Substitutions in a nanobody against a manganese transport regulator

The target is a manganese transport regulator from Thermoprotei, possibly a single domain of it: MVRKRCEEYLEAIYGMIVSGENPGIRKLARVLGVKPSSVVEYLRKMCEQGYIIYEQGGKINLTARGFRIAQEICRRHKLIKDFLIEIGVPEEIAEKDACYIEHGIHEVTLAKLEEFLEKKFLRTK

The starting binder is a nanobody: QVQLQESGGGLVQAGGSLRLSCAASGNTEGLKEMGWYRQAPGKEREFVAAILGNDYKIYADSVKGRFTISRDNAKNTVYLQMNSLKPEDTAVYYCASDDIFYWGQGTQVTVSS

Computed backbone of the complex, before any changes:
Amino acid sequence: MVRKRCEEYLEAIYGMIVSGENPGIRKLARVLGVKPSSVVEYLRKMCEQGYIIYEQGGKINLTARGFRIAQEICRRHKLIKDFLIEIGVPEEIAEKDACYIEHGIHEVTLAKLEEFLEKKFLRTK
Amino acid sequence: QVQLQESGGGLVQAGGSLRLSCAASGNTEGLKEMGWYRQAPGKEREFVAAILGNDYKIYADSVKGRFTISRDNAKNTVYLQMNSLKPEDTAVYYCASDDIFYWGQGTQVTVSS
Repeated sequence: MVRKRCEEYLEAIYGMIVSGENPGIRKLARVLGVKPSSVVEYLRKMCEQGYIIYEQGGKINLTARGFRIAQEICRRHKLIKDFLIEIGVPEEIAEKDACYIEHGIHEVTLAKLEEFLEKKFLRTK
Repeated sequence: QVQLQESGGGLVQAGGSLRLSCAASGNTEGLKEMGWYRQAPGKEREFVAAILGNDYKIYADSVKGRFTISRDNAKNTVYLQMNSLKPEDTAVYYCASDDIFYWGQGTQVTVSS
């Protein structure tokens, strides 16, 4: 089971990389609301555990394992947000709630949310 | 709205090569991550390769050294060059994008011994 904190780091790293940016210690610290020294320490642990690659020059990249975890968290985010919007939650609030929920929701709940959205025939287009 | 269309599948003998293409159409501006997945009969869909917004490439261990993912941004197309193909590579290959939110319909790859 991947810890919630690790998922938050992976999601932030993934978001930066897919946006064409390079993850950096100070930017991660800002996004995650922690000190740069805490980021460095946590990234070293994540590297030891096989979630990221810490390259020469300070580059931070995802392993296949880290990538798949980050990808799944982002899928959960989109699914939860889409559901909340469908039931009438304003987009800004749906975004915030999705960020909160995505790390703690069970697979059975996600499956039911996905089933609901698929019945609307809009999610797969 | 984004549509993904795979092509390039077919029948090939073991040791051979194929190149798969995935063309994206629709509102393709801002597509950030594209990847390949495959599913053999009776098995779960598995990750093959992905290319990220900073051109970083990620491969499943089973295909490292044999498969190469690449992208042509001008054509909104991602390619999978598959070399040294083995019978166990036989599967329907799917293209996916944007956190596996968009999927293509798949293209069959069959590797005979």

The site is mostly helical, running across the target's Y14, I17 and V18 and a stretch from A64 to L79, with a strand around N61 and a loop at G20 alongside. The binder meets it with CDR1 (K32, E33), CDR2 (positions 50 to 58), CDR3 (from D98) and framework residues Y37 and F47. Numbering is sequential along each chain, with no antibody scheme.

All structures and effects on binding here are computed predictions, not measurements. Each design is built on the current lead, the best so far, and compared with it.

1. The substitution is A to G at position 50, where the binder's methyl group rests against target F67. The design underperforms badly in silico and yields no reliable pose. Losing the methyl probably leaves a gap beside the ring, and glycine may also loosen the start of CDR2.

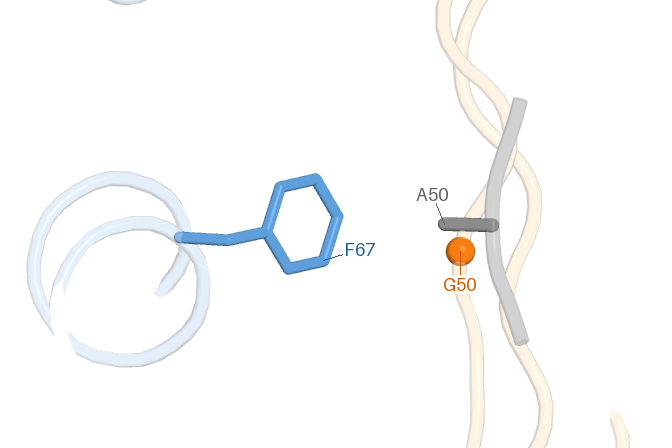
A to G at position 50 beside target F67, with the old side chain gray, the new one orange and target residues blue. Here and below, any dashes link polar atoms that lie close in one sampled model; a bond that most other predictions lack is treated as absent in the text.

2. This design combines G to D at position 53, I to D at 100 and Y to R at 102. Binder G53 grazes target I17, V18 and G20, I100 packs on target Q71 and R75, and Y102 has no steady contact. The predicted effect is strongly negative, with no dependable pose. Burying either new carboxylate could be costly, but the three changes cannot be separated.

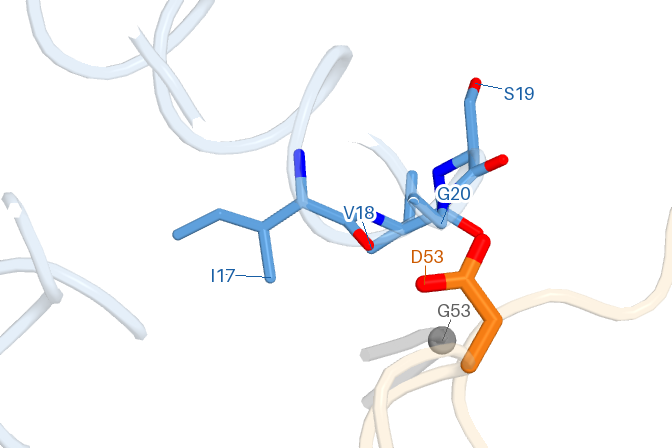
G to D at position 53, laid onto the earlier pose, near target I17, V18, S19 and G20.

3. Next come N to L at position 54, I to F at 58 and I to Y at 100. Binder N54 touches target I17 and forms a backbone hydrogen bond with it, I58 lies against target A64 and F67, and I100 against Q71 and R75. The design underperforms in silico, and its placement is uncertain. The two rings may be too bulky for spaces that held isoleucine.

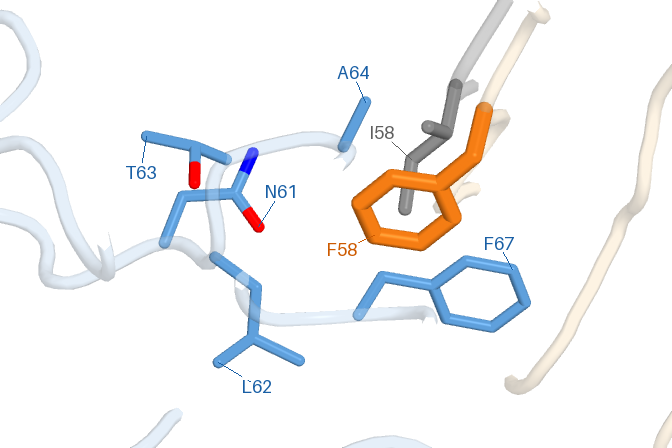
I to F at position 58, with target N61 to A64 and F67.

4. The substitutions are Y to N at position 56, I to K at 58 and Y to R's chemical cousin, Y to K, at 102. Binder Y56 leans on target N61, I58 covers target A64 and F67, and Y102 makes no lasting contact. The predicted effect is strongly negative, and no pose can be trusted. A charged lysine on that nonpolar patch is a plausible cause, though it is not tested alone.

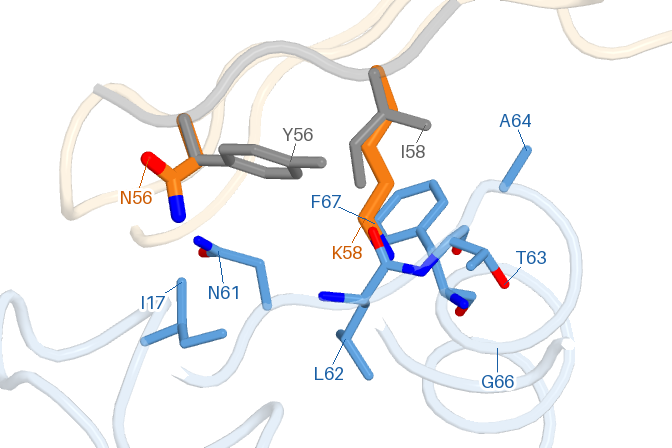
I to K at position 58 and Y to N at 56, laid onto the earlier pose, near target N61, A64 and F67.

5. Y to N at position 56 now accompanies I to L at 100 and F to Y at 101. The old residues pack on target N61, pack on Q71 and R75, and brush K78, respectively. The design far outperforms the start in silico and becomes the current lead. Binder N56 adds a hydrogen bond to target N61, while L100 and Y101 keep their predecessors' contacts. Binder N54 gains hydrogen bonds to target E21 and N22, and D98 a salt bridge to target K78, though binder E33 leaves F67. These polar links may explain the gain, but no single substitution can claim it.

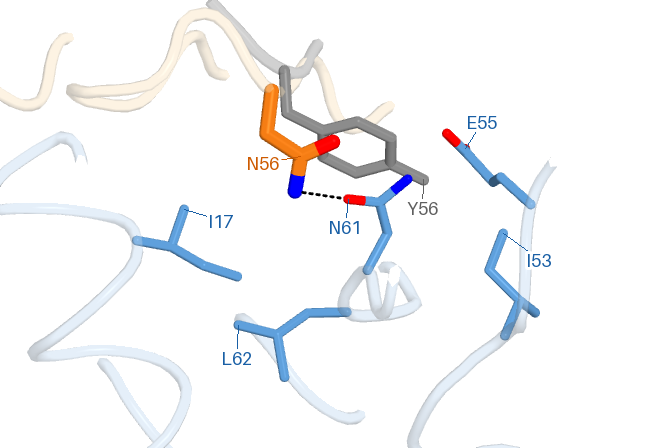
Y to N at position 56, with target I17, N61 and L62.

6. This design has G to W at position 53, Y to H at 59 and L to F at 100. Binder G53 skims target I17, V18 and G20, Y59 skims A64, and L100 sits against Q71 and R75. It underperforms by a wide margin in silico. Binder W53 packs on target I17, G20 and E21 and bonds to the I17 backbone, but binder N54 loses its bonds to I17 and E21. H59 and F100 only graze the target. The tryptophan seems to displace its neighbor, and CDR3 packing suffers too.

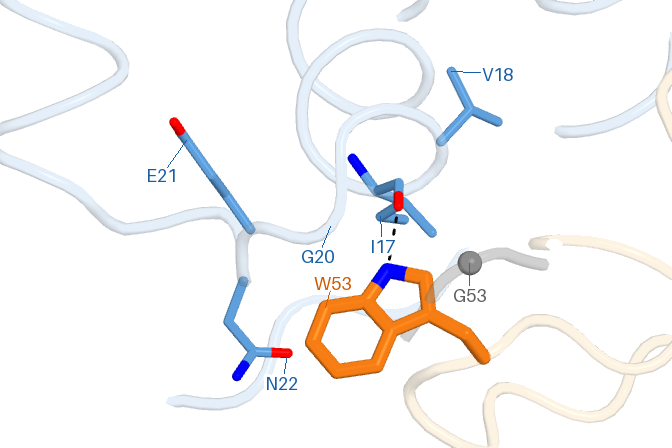
G to W at position 53, with target I17, V18, G20, E21 and N22.

7. The lone substitution is N to K at position 54, where the asparagine packs on target I17 and G20 and hydrogen bonds to I17, E21 and N22. The predicted effect is positive, and this becomes the current lead. Binder K54 keeps only the G20 contact, binder L52 gains target Y14, and binder N56 stops packing on N61. With hydrogen bonds lost, the contacts do not readily explain the improvement.

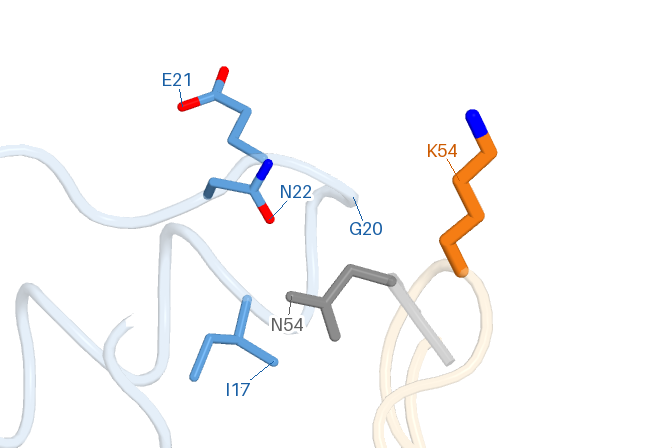
N to K at position 54, with target I17, G20, E21 and N22.

8. Here the substitutions are E to P at position 33, Y to W at 59 and D to R at 98. Binder E33 hydrogen bonds to target Q71, Y59 grazes A64, and D98 holds K78 by a salt bridge and a backbone bond. The design underperforms severely in silico. P33 has no steady contact, W59 still only grazes, and R98 turns to target Y14 and V18, which binder D99 and K32 respectively lose. Giving up the links to both Q71 and K78 probably contributes.

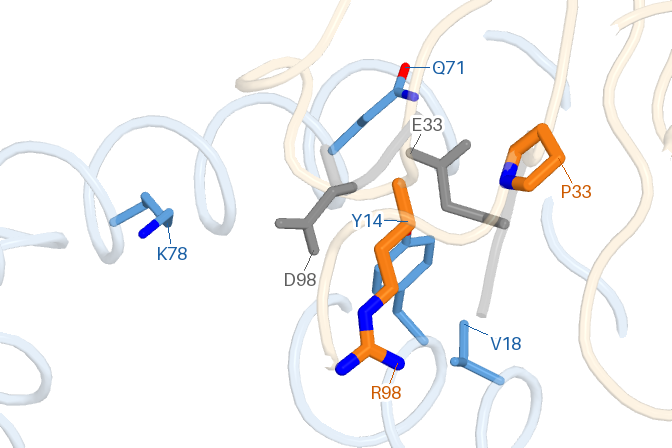
D to R at position 98 and E to P at 33, with target Y14, V18, Q71 and K78.

9. L to N at position 52 joins D to Y at 99 and L to D at 100. Binder L52 packs on target Y14, I17 and F67. Binder D99 touches target Y14, C74 and K78, with a hydrogen bond to Y14 and a salt bridge to K78, and L100 rests on Q71 and R75. The predicted effect is strongly negative, leaving no credible pose. Replacing two packing leucines with polar residues is a likely cost.

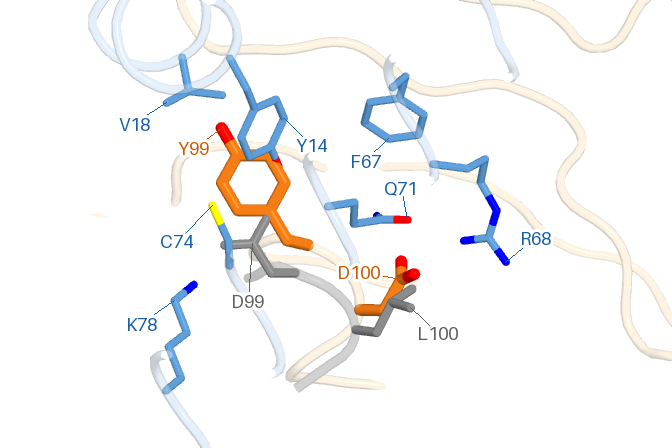
D to Y at position 99 and L to D at 100, laid onto the earlier pose, near target Y14, Q71, C74 and K78.

10. The design carries E to K at position 33, G to M at 53 and L to Y at 100. Binder E33 bonds to target Q71, G53 brushes I17, V18 and G20, and L100 packs on Q71 and R75. In silico it underperforms heavily. K33 lies on target F67 and M53 on V18, S19 and G20, but Y100 has no stable contact and binder D98 releases target K78. The added packing apparently fails to offset the losses along the helix.

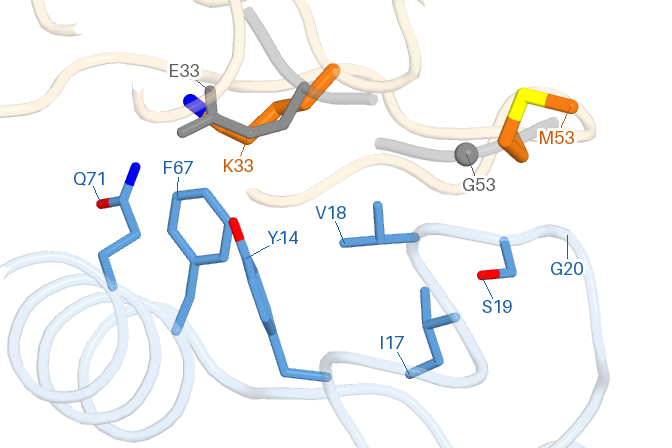
G to M at position 53 and E to K at 33, with target V18, S19, G20, F67 and Q71.

11. The substitutions are G to A at position 53, D to Y at 98 and L to S at 100. The old residues skim target I17, V18 and G20, pair with K78, and pack on Q71 and R75, respectively. The predicted effect is negative. A53 touches target S19, Y98 takes over Q71 and R75 and bonds to E72, and S100 just reaches K78. Binder L52 and D99 both lose target Y14, suggesting that the rearranged loops fit less well.

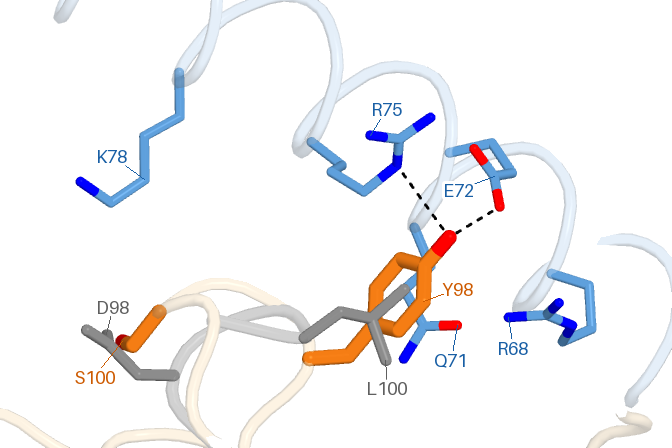
D to Y at position 98 and L to S at 100, with the old binder laid onto the new pose, near target Q71, E72, R75 and K78.

12. G to I at position 53 comes with D to P at 99 and L to F at 100. Binder G53 lies lightly by target I17, V18 and G20, D99 engages Y14, C74 and K78, and L100 covers Q71 and R75. The design underperforms in silico. I53 packs on target G20 and F100 on R68, Q71 and R75, but P99 makes only glancing contact and binder D98 loses K78. Proline may distort CDR3, although the other substitutions could share the blame.

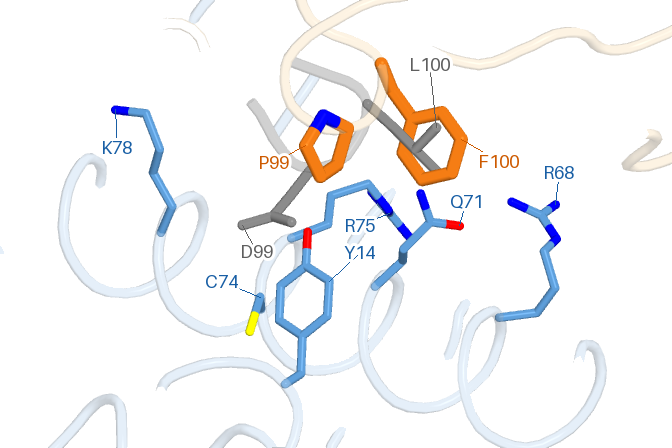
D to P at position 99 and L to F at 100, with target Y14, R68, Q71, C74, R75 and K78.

13. The substitution is E to Y at position 29, a CDR1 residue with no steady target contact. The predicted effect is neutral, so the current lead stays. The tyrosine finds no partner either, probably because this position lies outside the interface.

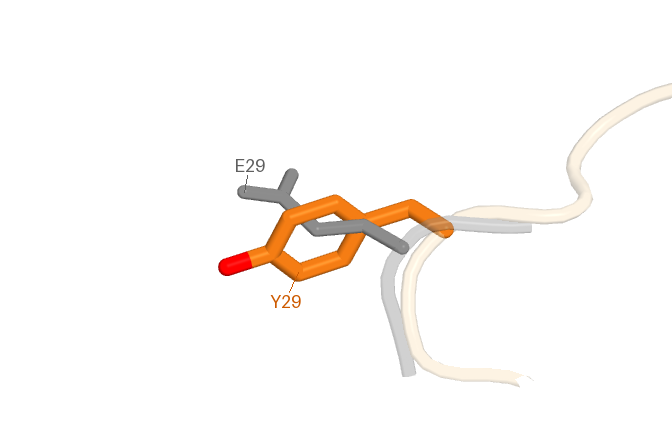
E to Y at position 29, with no target residue close enough to draw.

14. This design makes N to S at position 56, I to L at 58 and L to V at 100. Binder N56 touches target I17 and bonds to N61, I58 packs on A64 and F67, and L100 on Q71 and R75. The predicted effect is strongly negative. S56 loses the hydrogen bond, L58 trades target A64 for T63, and V100 keeps only Q71. These conservative changes may add up, since each gives up a contact.

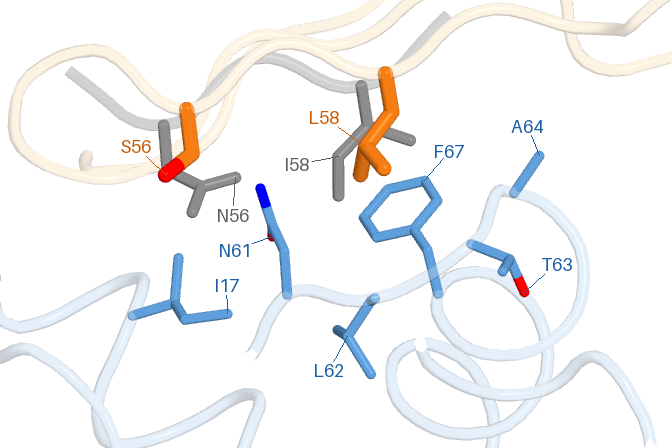
I to L at position 58 and N to S at 56, with target I17, N61 to A64 and F67.

15. I to V at position 58 shortens the side chain lying on target A64 and F67. The design performs about level with the current lead in silico and is not kept. Valine retains both contacts, so a compact, beta-branched residue seems sufficient. Binder D98 and D99 lose several links to target K78, hinting that those are dispensable.

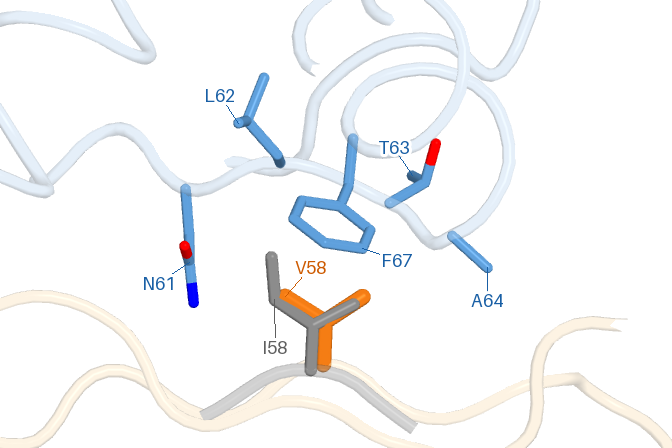
I to V at position 58, with target N61 to A64 and F67.

16. The substitutions are N to Y at position 56, D to L at 99 and Y to F at 101. Binder N56 touches target I17 and bonds to N61, D99 contacts Y14, C74 and K78, and Y101 grazes D82. The design outperforms the current lead in silico and replaces it. Y56 packs on target I17 and N61 and bonds to N61 and the L62 backbone. L99 settles against target Y14, Q71, C74 and R75, with a backbone bond to R75, and F101 covers R75, K78 and L79. Both salt bridges to K78 disappear, so broader nonpolar packing plausibly outweighs them. Positions 56 and 101 are reversions, making L99 the novelty, but its effect is not isolated.

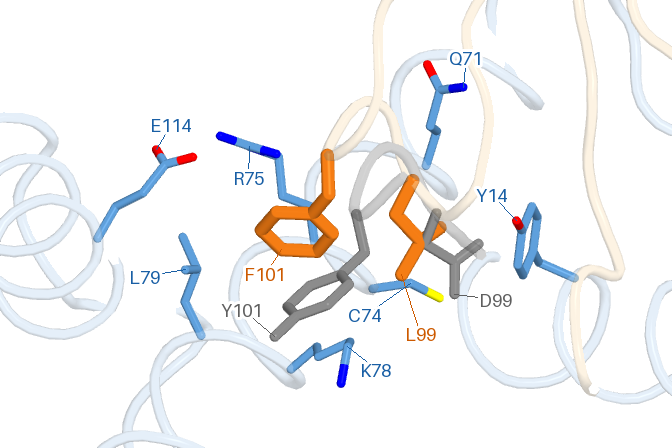
D to L at position 99 and Y to F at 101, with target Y14, Q71, C74, R75, K78 and L79.

17. A to V at position 50 is combined with L to R at 99 and L to G at 100. Binder A50 touches target F67, L99 packs on Y14, Q71, C74 and R75, and L100 packs on Q71 and bonds to R75 through its backbone. Predicted binding is essentially unchanged, and the current lead stands. V50 keeps target F67, while G100 hardly reaches Q71. R99 packs on target Q71, C74, R75 and K78 and bonds to the C74 backbone, despite the like charge of K78. Its long aliphatic stem may stand in for leucine.

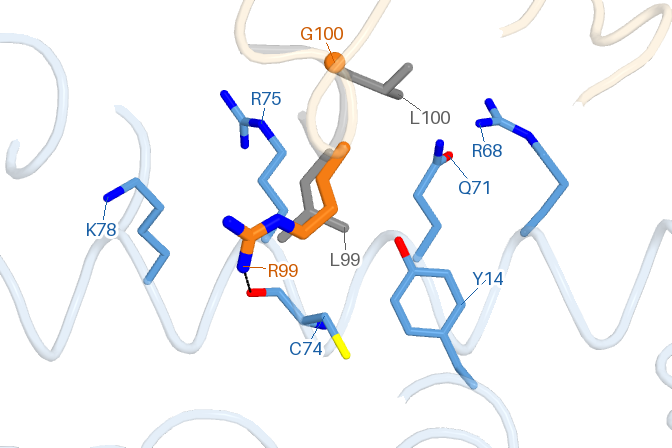
L to R at position 99 and L to G at 100, with target Y14, Q71, C74, R75 and K78.

18. The substitution is L to I at position 52, which packs on target Y14, I17, V18 and F67. The predicted effect is neutral, and leucine stays. Isoleucine keeps all four contacts, suggesting that this patch accepts either shape.

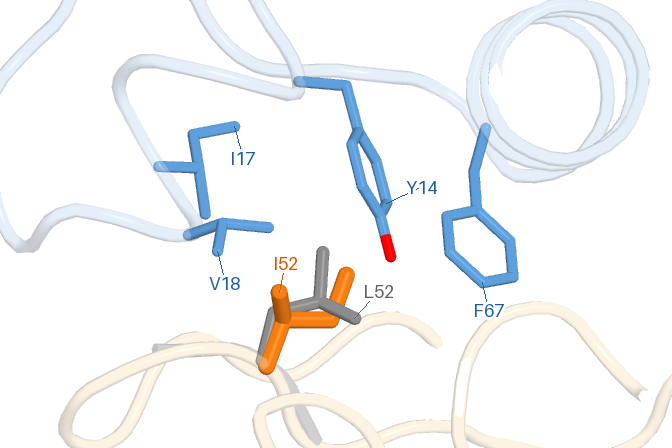
L to I at position 52, with target Y14, I17, V18 and F67.

The best overall is design 16, which far outperforms the start in silico and has a confidently predicted interface. Its net substitutions are N to K at position 54, D to L at 99 and I to L at 100.

Its sequence is: QVQLQESGGGLVQAGGSLRLSCAASGNTEGLKEMGWYRQAPGKEREFVAAILGKDYKIYADSVKGRFTISRDNAKNTVYLQMNSLKPEDTAVYYCASDLLFYWGQGTQVTVSS

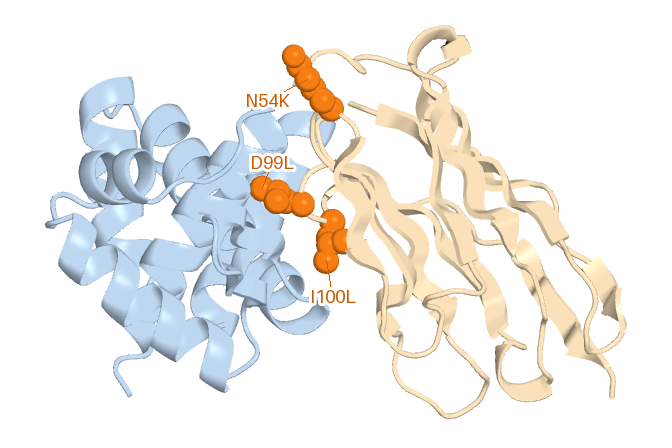
The whole final complex, with the target pale blue, the binder pale orange and side chains that differ from the start as orange spheres.

The predictions favor compact nonpolar side chains around target F67: alanine or perhaps valine at binder position 50, leucine or isoleucine at 52, and isoleucine or valine at 58, beside framework F47. Binder E33 and Y37 supply hydrogen bonds to target Q71. Lysine is favored over asparagine at binder position 54, and both tyrosine and asparagine at 56 can bond to target N61.

Along the target helix from Q71 to L79, the predictions favor packing by binder L99, L100 and F101, with no need for salt bridges to K78. Arginine at 99 with glycine at 100 is tolerated in one combination.

Glycine at binder position 50 is the clearest thing to avoid. Replacing binder G53, putting aspartate or an aromatic ring at 100, and putting lysine, phenylalanine or leucine at 58 all accompany poorer predicted binding, but only alongside other substitutions, so those warnings are less certain.